# Fitting a minibinder to the strands and helices of Rpo4

A site built from both strands and helices poses two chemical problems at once. An exposed strand offers backbone hydrogen bonds in a fixed register, while helices present nonpolar and charged side chains that a partner must match in shape and polarity. A 64-residue minibinder faced such a site on Rpo4, a subunit of DNA-directed RNA polymerase from Candidatus Altarchaeales.

Target sequence, possibly a single domain: MKITEKNLTTLSHVREILLEREKLAIDGEPMTDDQKKLLNYANKFSKLSVRDTKELQKKLKEVNGYLSDAQIVKITDMLPKNIDEVRAIFSKDEKFNYNTDELKQILDCVALYM

Starting binder: SEKEALNNIFLISKKPPSVIEKLLGGDDDDEDEEEIRRLPRNTTLYVEKAVDDNGKPVLRIVKA

A model of the two together, with the target as the first chain:
């Protein structure tokens, strides 16, 4: 097996992929149990469309240029509502070092899509 | 093709039994799961496009 591309992804993108797979299963091979489980997970937790996810990612990068792509993906997937939730998401991330004002800017962006 | 790749989606979790689980026989959960009880799992996902040994397109959703 040869991997030709590897891209960090969001739950909204995974949901879109699996919804397209579900459409193909109507006239073809059924989804596997693992595929169904991931679709159920993505349906439960993916709050934004792919379009809105991409817009939020752009806004987060604009507000704080030091956010890594991985940090931005976690924020868009988890949609923290307050500072405590942001700190819980990144409690093990030593590179997540932003002051309260910076965290509020992040939360203000997230609030636009809630 | 993209449609053929959609028919070949594999879910890849490279989670060997944790060293702790192996040594203790325990069920200690990942701290990320326990810390984010009201949020989705705090996991990182990748989409990989691949070609198998027969030249067929494969899509892999990989959990870090």

All structures and outcomes were computed, not measured by experiment. Each design was made from the best so far, called the template, and replaced it only by ranking higher. All substitutions were in the binder.

## Design 1

With glutamate 35 changed to glutamine, the target was predicted to be engaged about as well as by the template. Neither side chain made a lasting target contact from this position in the third helix, so the charge apparently mattered little.

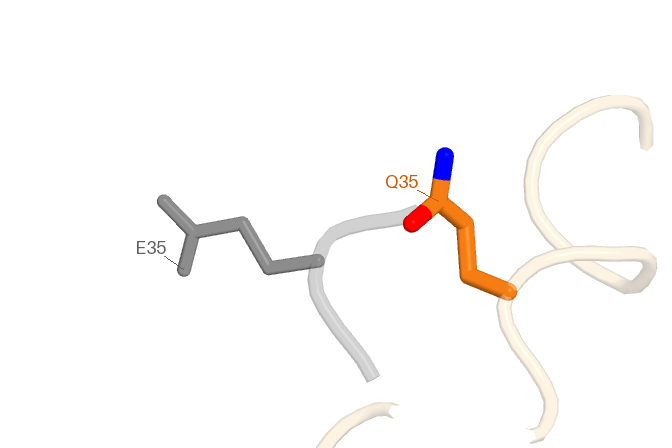
Glutamate 35 to glutamine, with the old side chain gray and the new one orange; target residues, blue in other close-ups, are too distant to appear. Only one of the repeated predictions is pictured each time, with dashes for its possible hydrogen bonds; only those that persist from model to model count as bonds in the text.

## Design 2

Modelling indicated that valine 47 to histidine, with lysine 49 to tyrosine, weakened the interface. In the template's second strand, Val47 paired its backbone with target Asn7 and lay against Thr9 and Ile17. Binder Lys49 paired with target Thr4 and Glu5 and formed a salt bridge to the latter. The variant could not be placed reliably, leaving its contacts unknown.

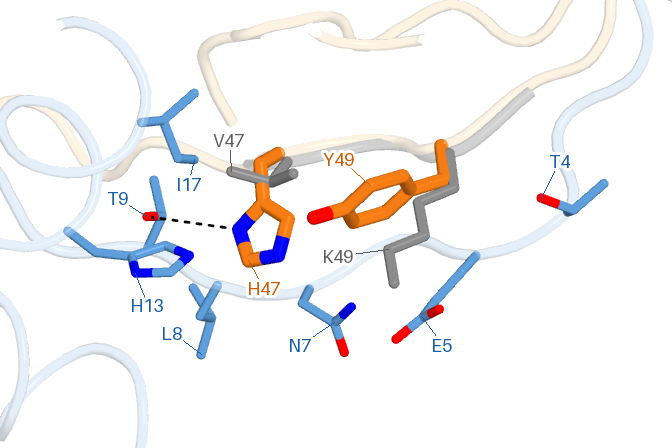
Valine 47 to histidine and lysine 49 to tyrosine, with target Thr4, Glu5, Asn7, Thr9 and Ile17.

## Design 3

Predicted binding with glutamate 48 to aspartate and lysine 49 to glycine worsened. The original residues formed salt bridges with target Lys6 and Glu5, respectively. Aspartate has less reach and glycine tends to destabilize strands, but without a dependable pose these explanations remained conjecture.

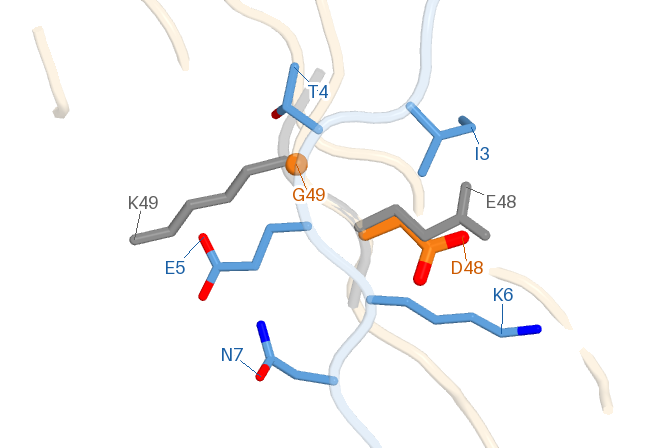
Glutamate 48 to aspartate and lysine 49 to glycine, beside target Ile3 through Asn7.

## Design 4

Aspartate 32 to asparagine and tyrosine 46 to arginine produced computed binding roughly equivalent to the template's. Loop position 32 had no steady partner in either form. Binder Tyr46 had covered target Lys6, Asn7 and Leu8, whereas arginine kept only Asn7, suggesting that the ring was dispensable.

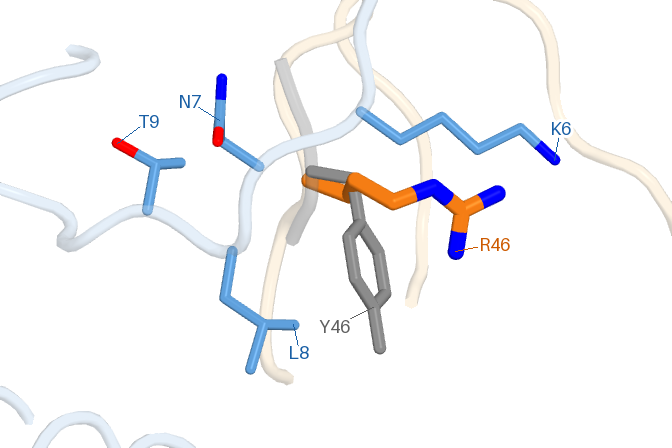
Tyrosine 46 to arginine, beside target Lys6 through Thr9.

## Design 5

With proline 40 to glutamine and glutamate 48 to tyrosine in place, predicted engagement was about level with the template's. In the third helix, Gln40 kept proline's packing against target Phe45 and Met78 and added hydrogen bonds to Tyr41 and, through its backbone, Lys74. Binder Tyr48 still lay against target Ile3 and Lys6 but gave up the salt bridge. Gains and losses may have cancelled.

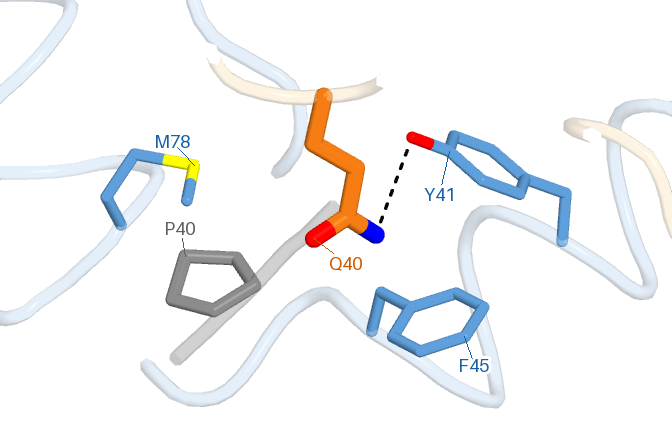
Proline 40 to glutamine, with target Tyr41, Phe45 and Met78.

## Design 6

Proline 40 to arginine greatly strengthened the modelled interface, and this design became the template. Arg40 packed against target Tyr41 as well as Phe45 and Met78. It also hydrogen-bonded to the backbone of target Asp77 and, through its own backbone, to Lys74.

Elsewhere, binder Leu24, Ile36 and Arg37 gained contacts with target Tyr41, Phe45 and Met78, respectively, while losses included the salt bridge from binder Arg38 to target Glu85. Arginine probably suited the site because its long stem can lie along nonpolar groups while its tip reaches a carbonyl. Glutamine had not made the bond to target Asp77.

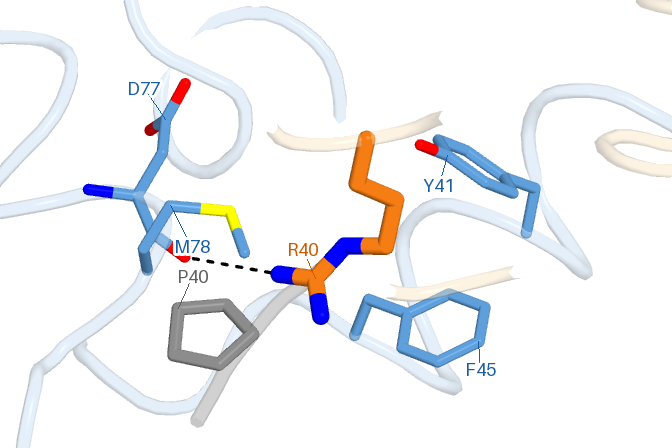
Proline 40 to arginine, with target Tyr41, Phe45, Asp77 and Met78.

## Design 7

Predicted binding with leucine 11 to lysine worsened sharply. Leu11, in the first strand, had rested against target Asp34, Gln35 and Leu38, and lysine held none of these contacts. Despite the nearby aspartate, burying a charge there was presumably too costly.

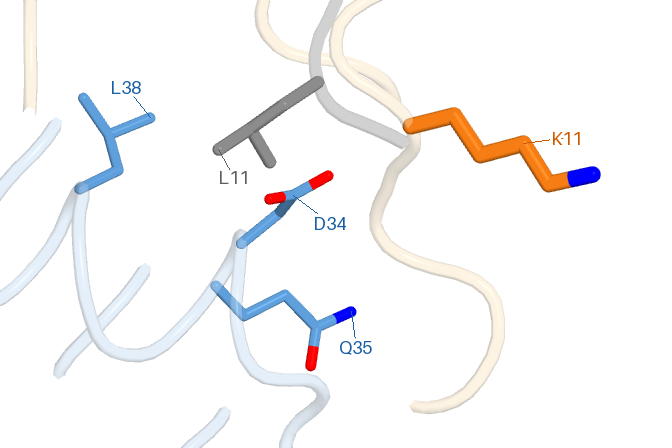
Leucine 11 to lysine, with target Asp34, Gln35 and Leu38.

## Design 8

Threonine 44 to valine and alanine 50 to isoleucine produced far looser computed binding than the template's. Both second-strand positions kept their neighbours: residue 44 grazed target Leu8 and Lys74, and residue 50 lay against target Met1 and Ile3. These contacts did not explain the decline, and neither substitution was tested alone.

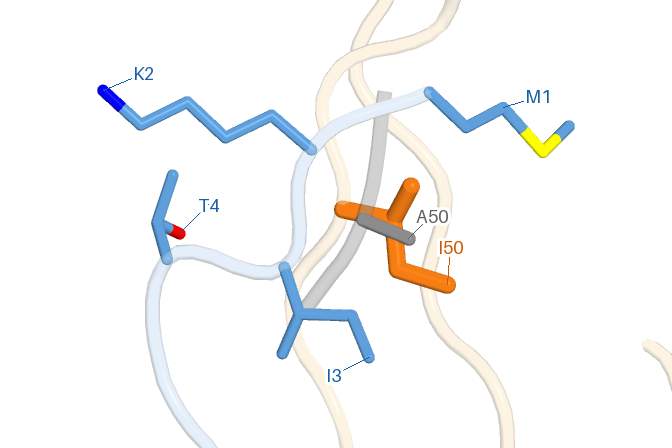
Alanine 50 to isoleucine, beside target Met1 through Thr4.

## Design 9

With phenylalanine 10 to arginine and leucine 24 to phenylalanine, the target was predicted to be better engaged, and both substitutions entered the template. Arg10 only brushed target Met1, where phenylalanine had made no stable contact. In the second helix, Phe24 met target Leu38 and Tyr41, as leucine had. Its broader ring may have fitted them better, although the two substitutions' effects could not be separated.

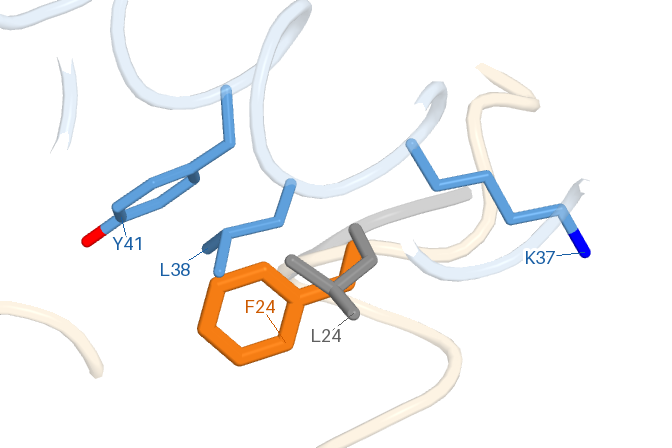
Leucine 24 to phenylalanine, with target Lys37, Leu38 and Tyr41.

## Design 10

In the model, leucine 11 to phenylalanine and tyrosine 46 to phenylalanine weakened the interface. Phe11 kept target Leu38 but lost Asp34 and Gln35, while binder Phe46 kept target Lys6 and Leu8 and added Asn7. Binder Arg40 also lost its backbone bond to target Lys74. An ill-fitting ring at position 11 seemed the likelier cause, though this was not isolated.

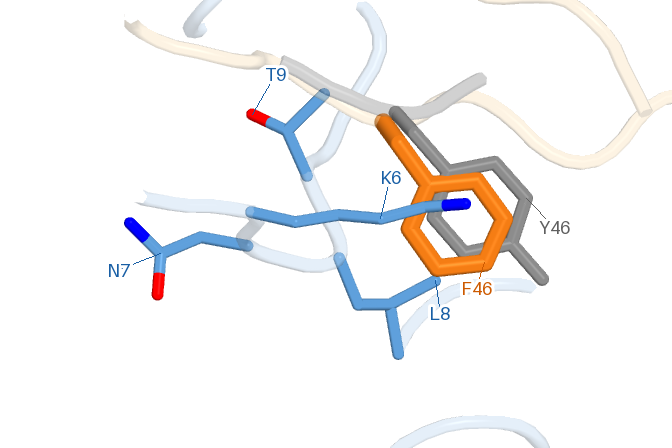
Tyrosine 46 to phenylalanine, beside target Lys6 through Thr9.

## Design 11

Predicted binding with asparagine 7 to tyrosine and tyrosine 46 to tryptophan held. In the first helix, Tyr7 settled against target Leu24, which asparagine had only skimmed. Binder Trp46 reached target Asn7 as well as Lys6 and Leu8. The added aromatic surface brought no evident benefit, and the template stood.

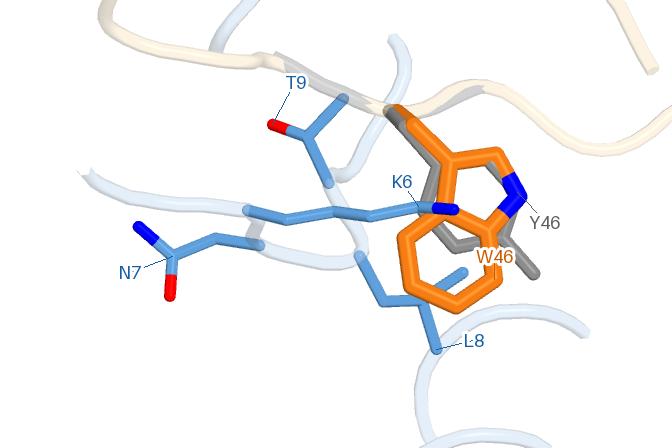
Tyrosine 46 to tryptophan, beside target Lys6 through Thr9.

## Design 12

Isoleucine 9 to leucine and leucine 11 to isoleucine produced tighter predicted binding, and the pair was carried forward. Leu9 retained the contact with target Arg21 and the backbone hydrogen bond to Gln35, and now also packed against Gln35. Binder Ile11 kept target Asp34, Gln35 and Leu38. Nearby, binder Leu6 exchanged a hydrogen bond to target Arg21 for packing. Since only side-chain branching changed, the joint gain probably reflected a closer fit.

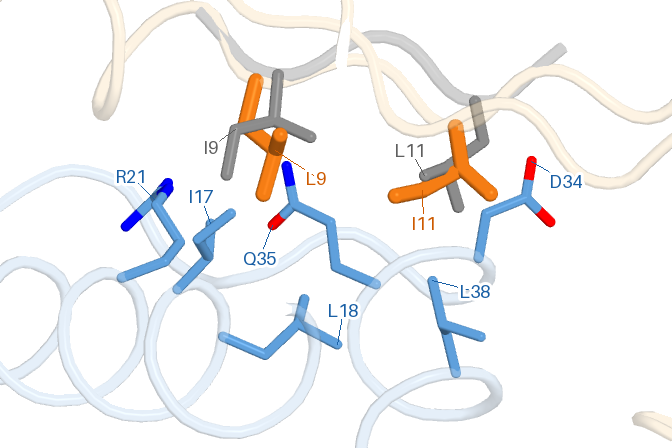
Isoleucine 9 to leucine and leucine 11 to isoleucine, with target Arg21, Asp34, Gln35 and Leu38.

## Design 13

With lysine 3 changed to tyrosine, modelled engagement roughly matched the template's. Both side chains leaned on target Leu24 from the first helix, so lysine's hydrocarbon stem apparently served as well as a ring.

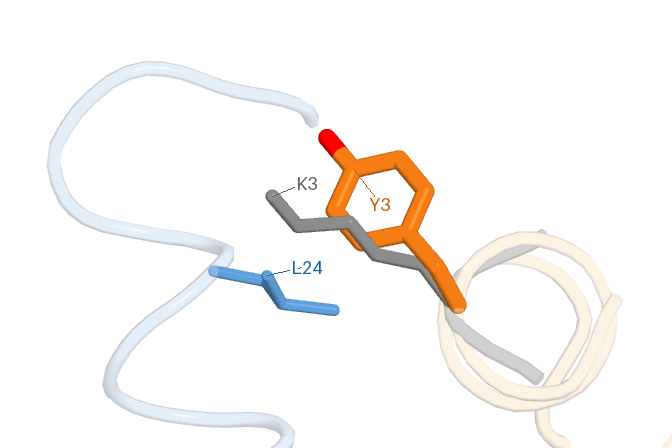
Lysine 3 to tyrosine, with target Leu24.

## Design 14

Lysine 49 to isoleucine and isoleucine 61 to arginine severely weakened the computed interface. Ile49 lost the backbone pairing with target Thr4 and Glu5, along with the salt bridge. In the third strand, Ile61 had nestled against target Val14, Leu18 and Leu38, whereas arginine found no steady partner. Broken strand pairing, a charge facing a nonpolar patch, or both could have been responsible.

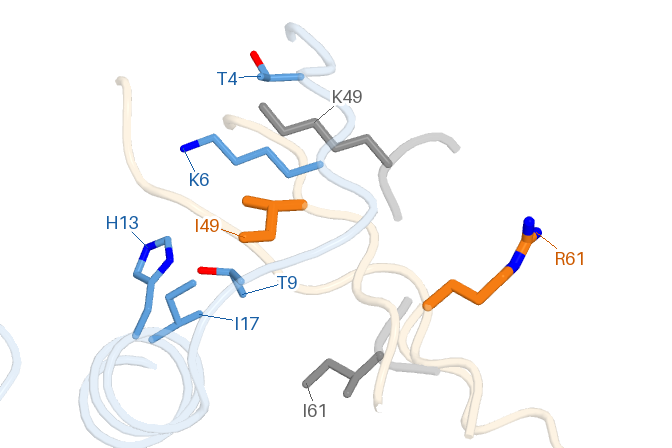
Lysine 49 to isoleucine and isoleucine 61 to arginine, with target Thr4, Lys6, Thr9, His13 and Ile17.

## Design 15

Expected binding with alanine 64 to valine held. Neither residue engaged the target steadily from the binder's C terminus. Binder Arg40 lost its backbone bond to target Lys74 without apparent cost.

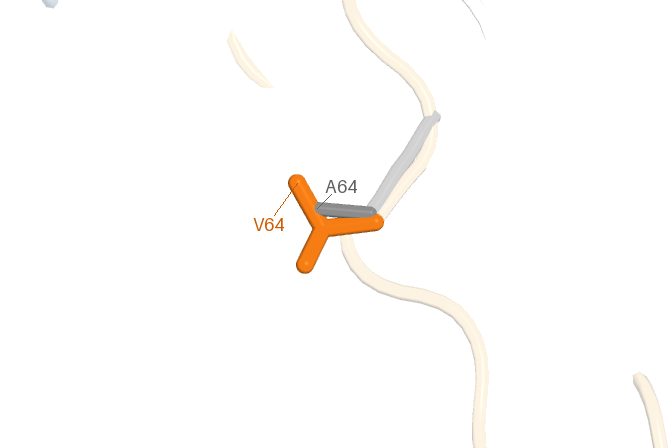
Alanine 64 to valine, with no target residue near enough to be drawn.

## Design 16

Arginine 10 to leucine produced predicted binding comparable to the template's. Both residues touched target Met1, suggesting that position 10 needed no charge. A salt bridge between binder Asp28 and target Lys44 disappeared with little effect.

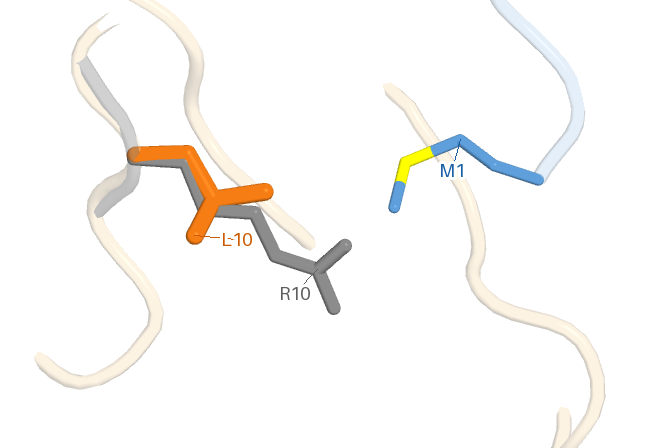
Arginine 10 to leucine, with target Met1.

## The final binder and the target's preferences

Design 12 was the best overall, ranking far above the start with a confidently predicted interface. It carried Leu9, Arg10, Ile11, Phe24 and Arg40 in place of the starting residues.

Final binder: SEKEALNNLRIISKKPPSVIEKLFGGDDDDEDEEEIRRLRRNTTLYVEKAVDDNGKPVLRIVKA

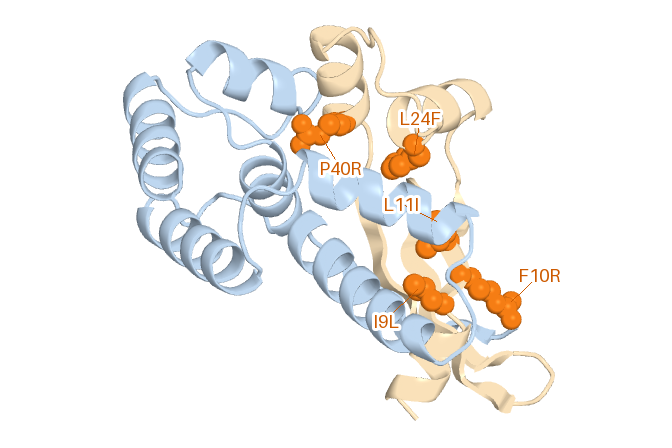
The final complex, with the target pale blue, the binder pale orange and side chains that differ from the start as orange spheres.

Against the target's helices, the predictions favored arginine at binder position 40, spanning target Tyr41, Phe45 and Met78 and reaching the Asp77 backbone. They also favored aliphatic residues at binder positions 9, 11 and 61, facing the surface around target Val14, Leu18, Arg21, Gln35 and Leu38. Phenylalanine at position 24, against target Leu38 and Tyr41, was favored in combination with binder Arg10.

Along the target's N-terminal strand, the favored designs kept the backbone pairing of binder residues 45 to 51, with nonpolar Val47, small Ala50, and Lys49 opposite target Glu5. Binder positions 3, 7, 10, 32, 35, 46 and 64 appeared tolerant.

The clearest thing to avoid was lysine at binder position 11. On the less direct evidence of paired substitutions, the predictions also disfavored a ring at 11, arginine at 61, replacing Lys49, and combining Val44 with Ile50.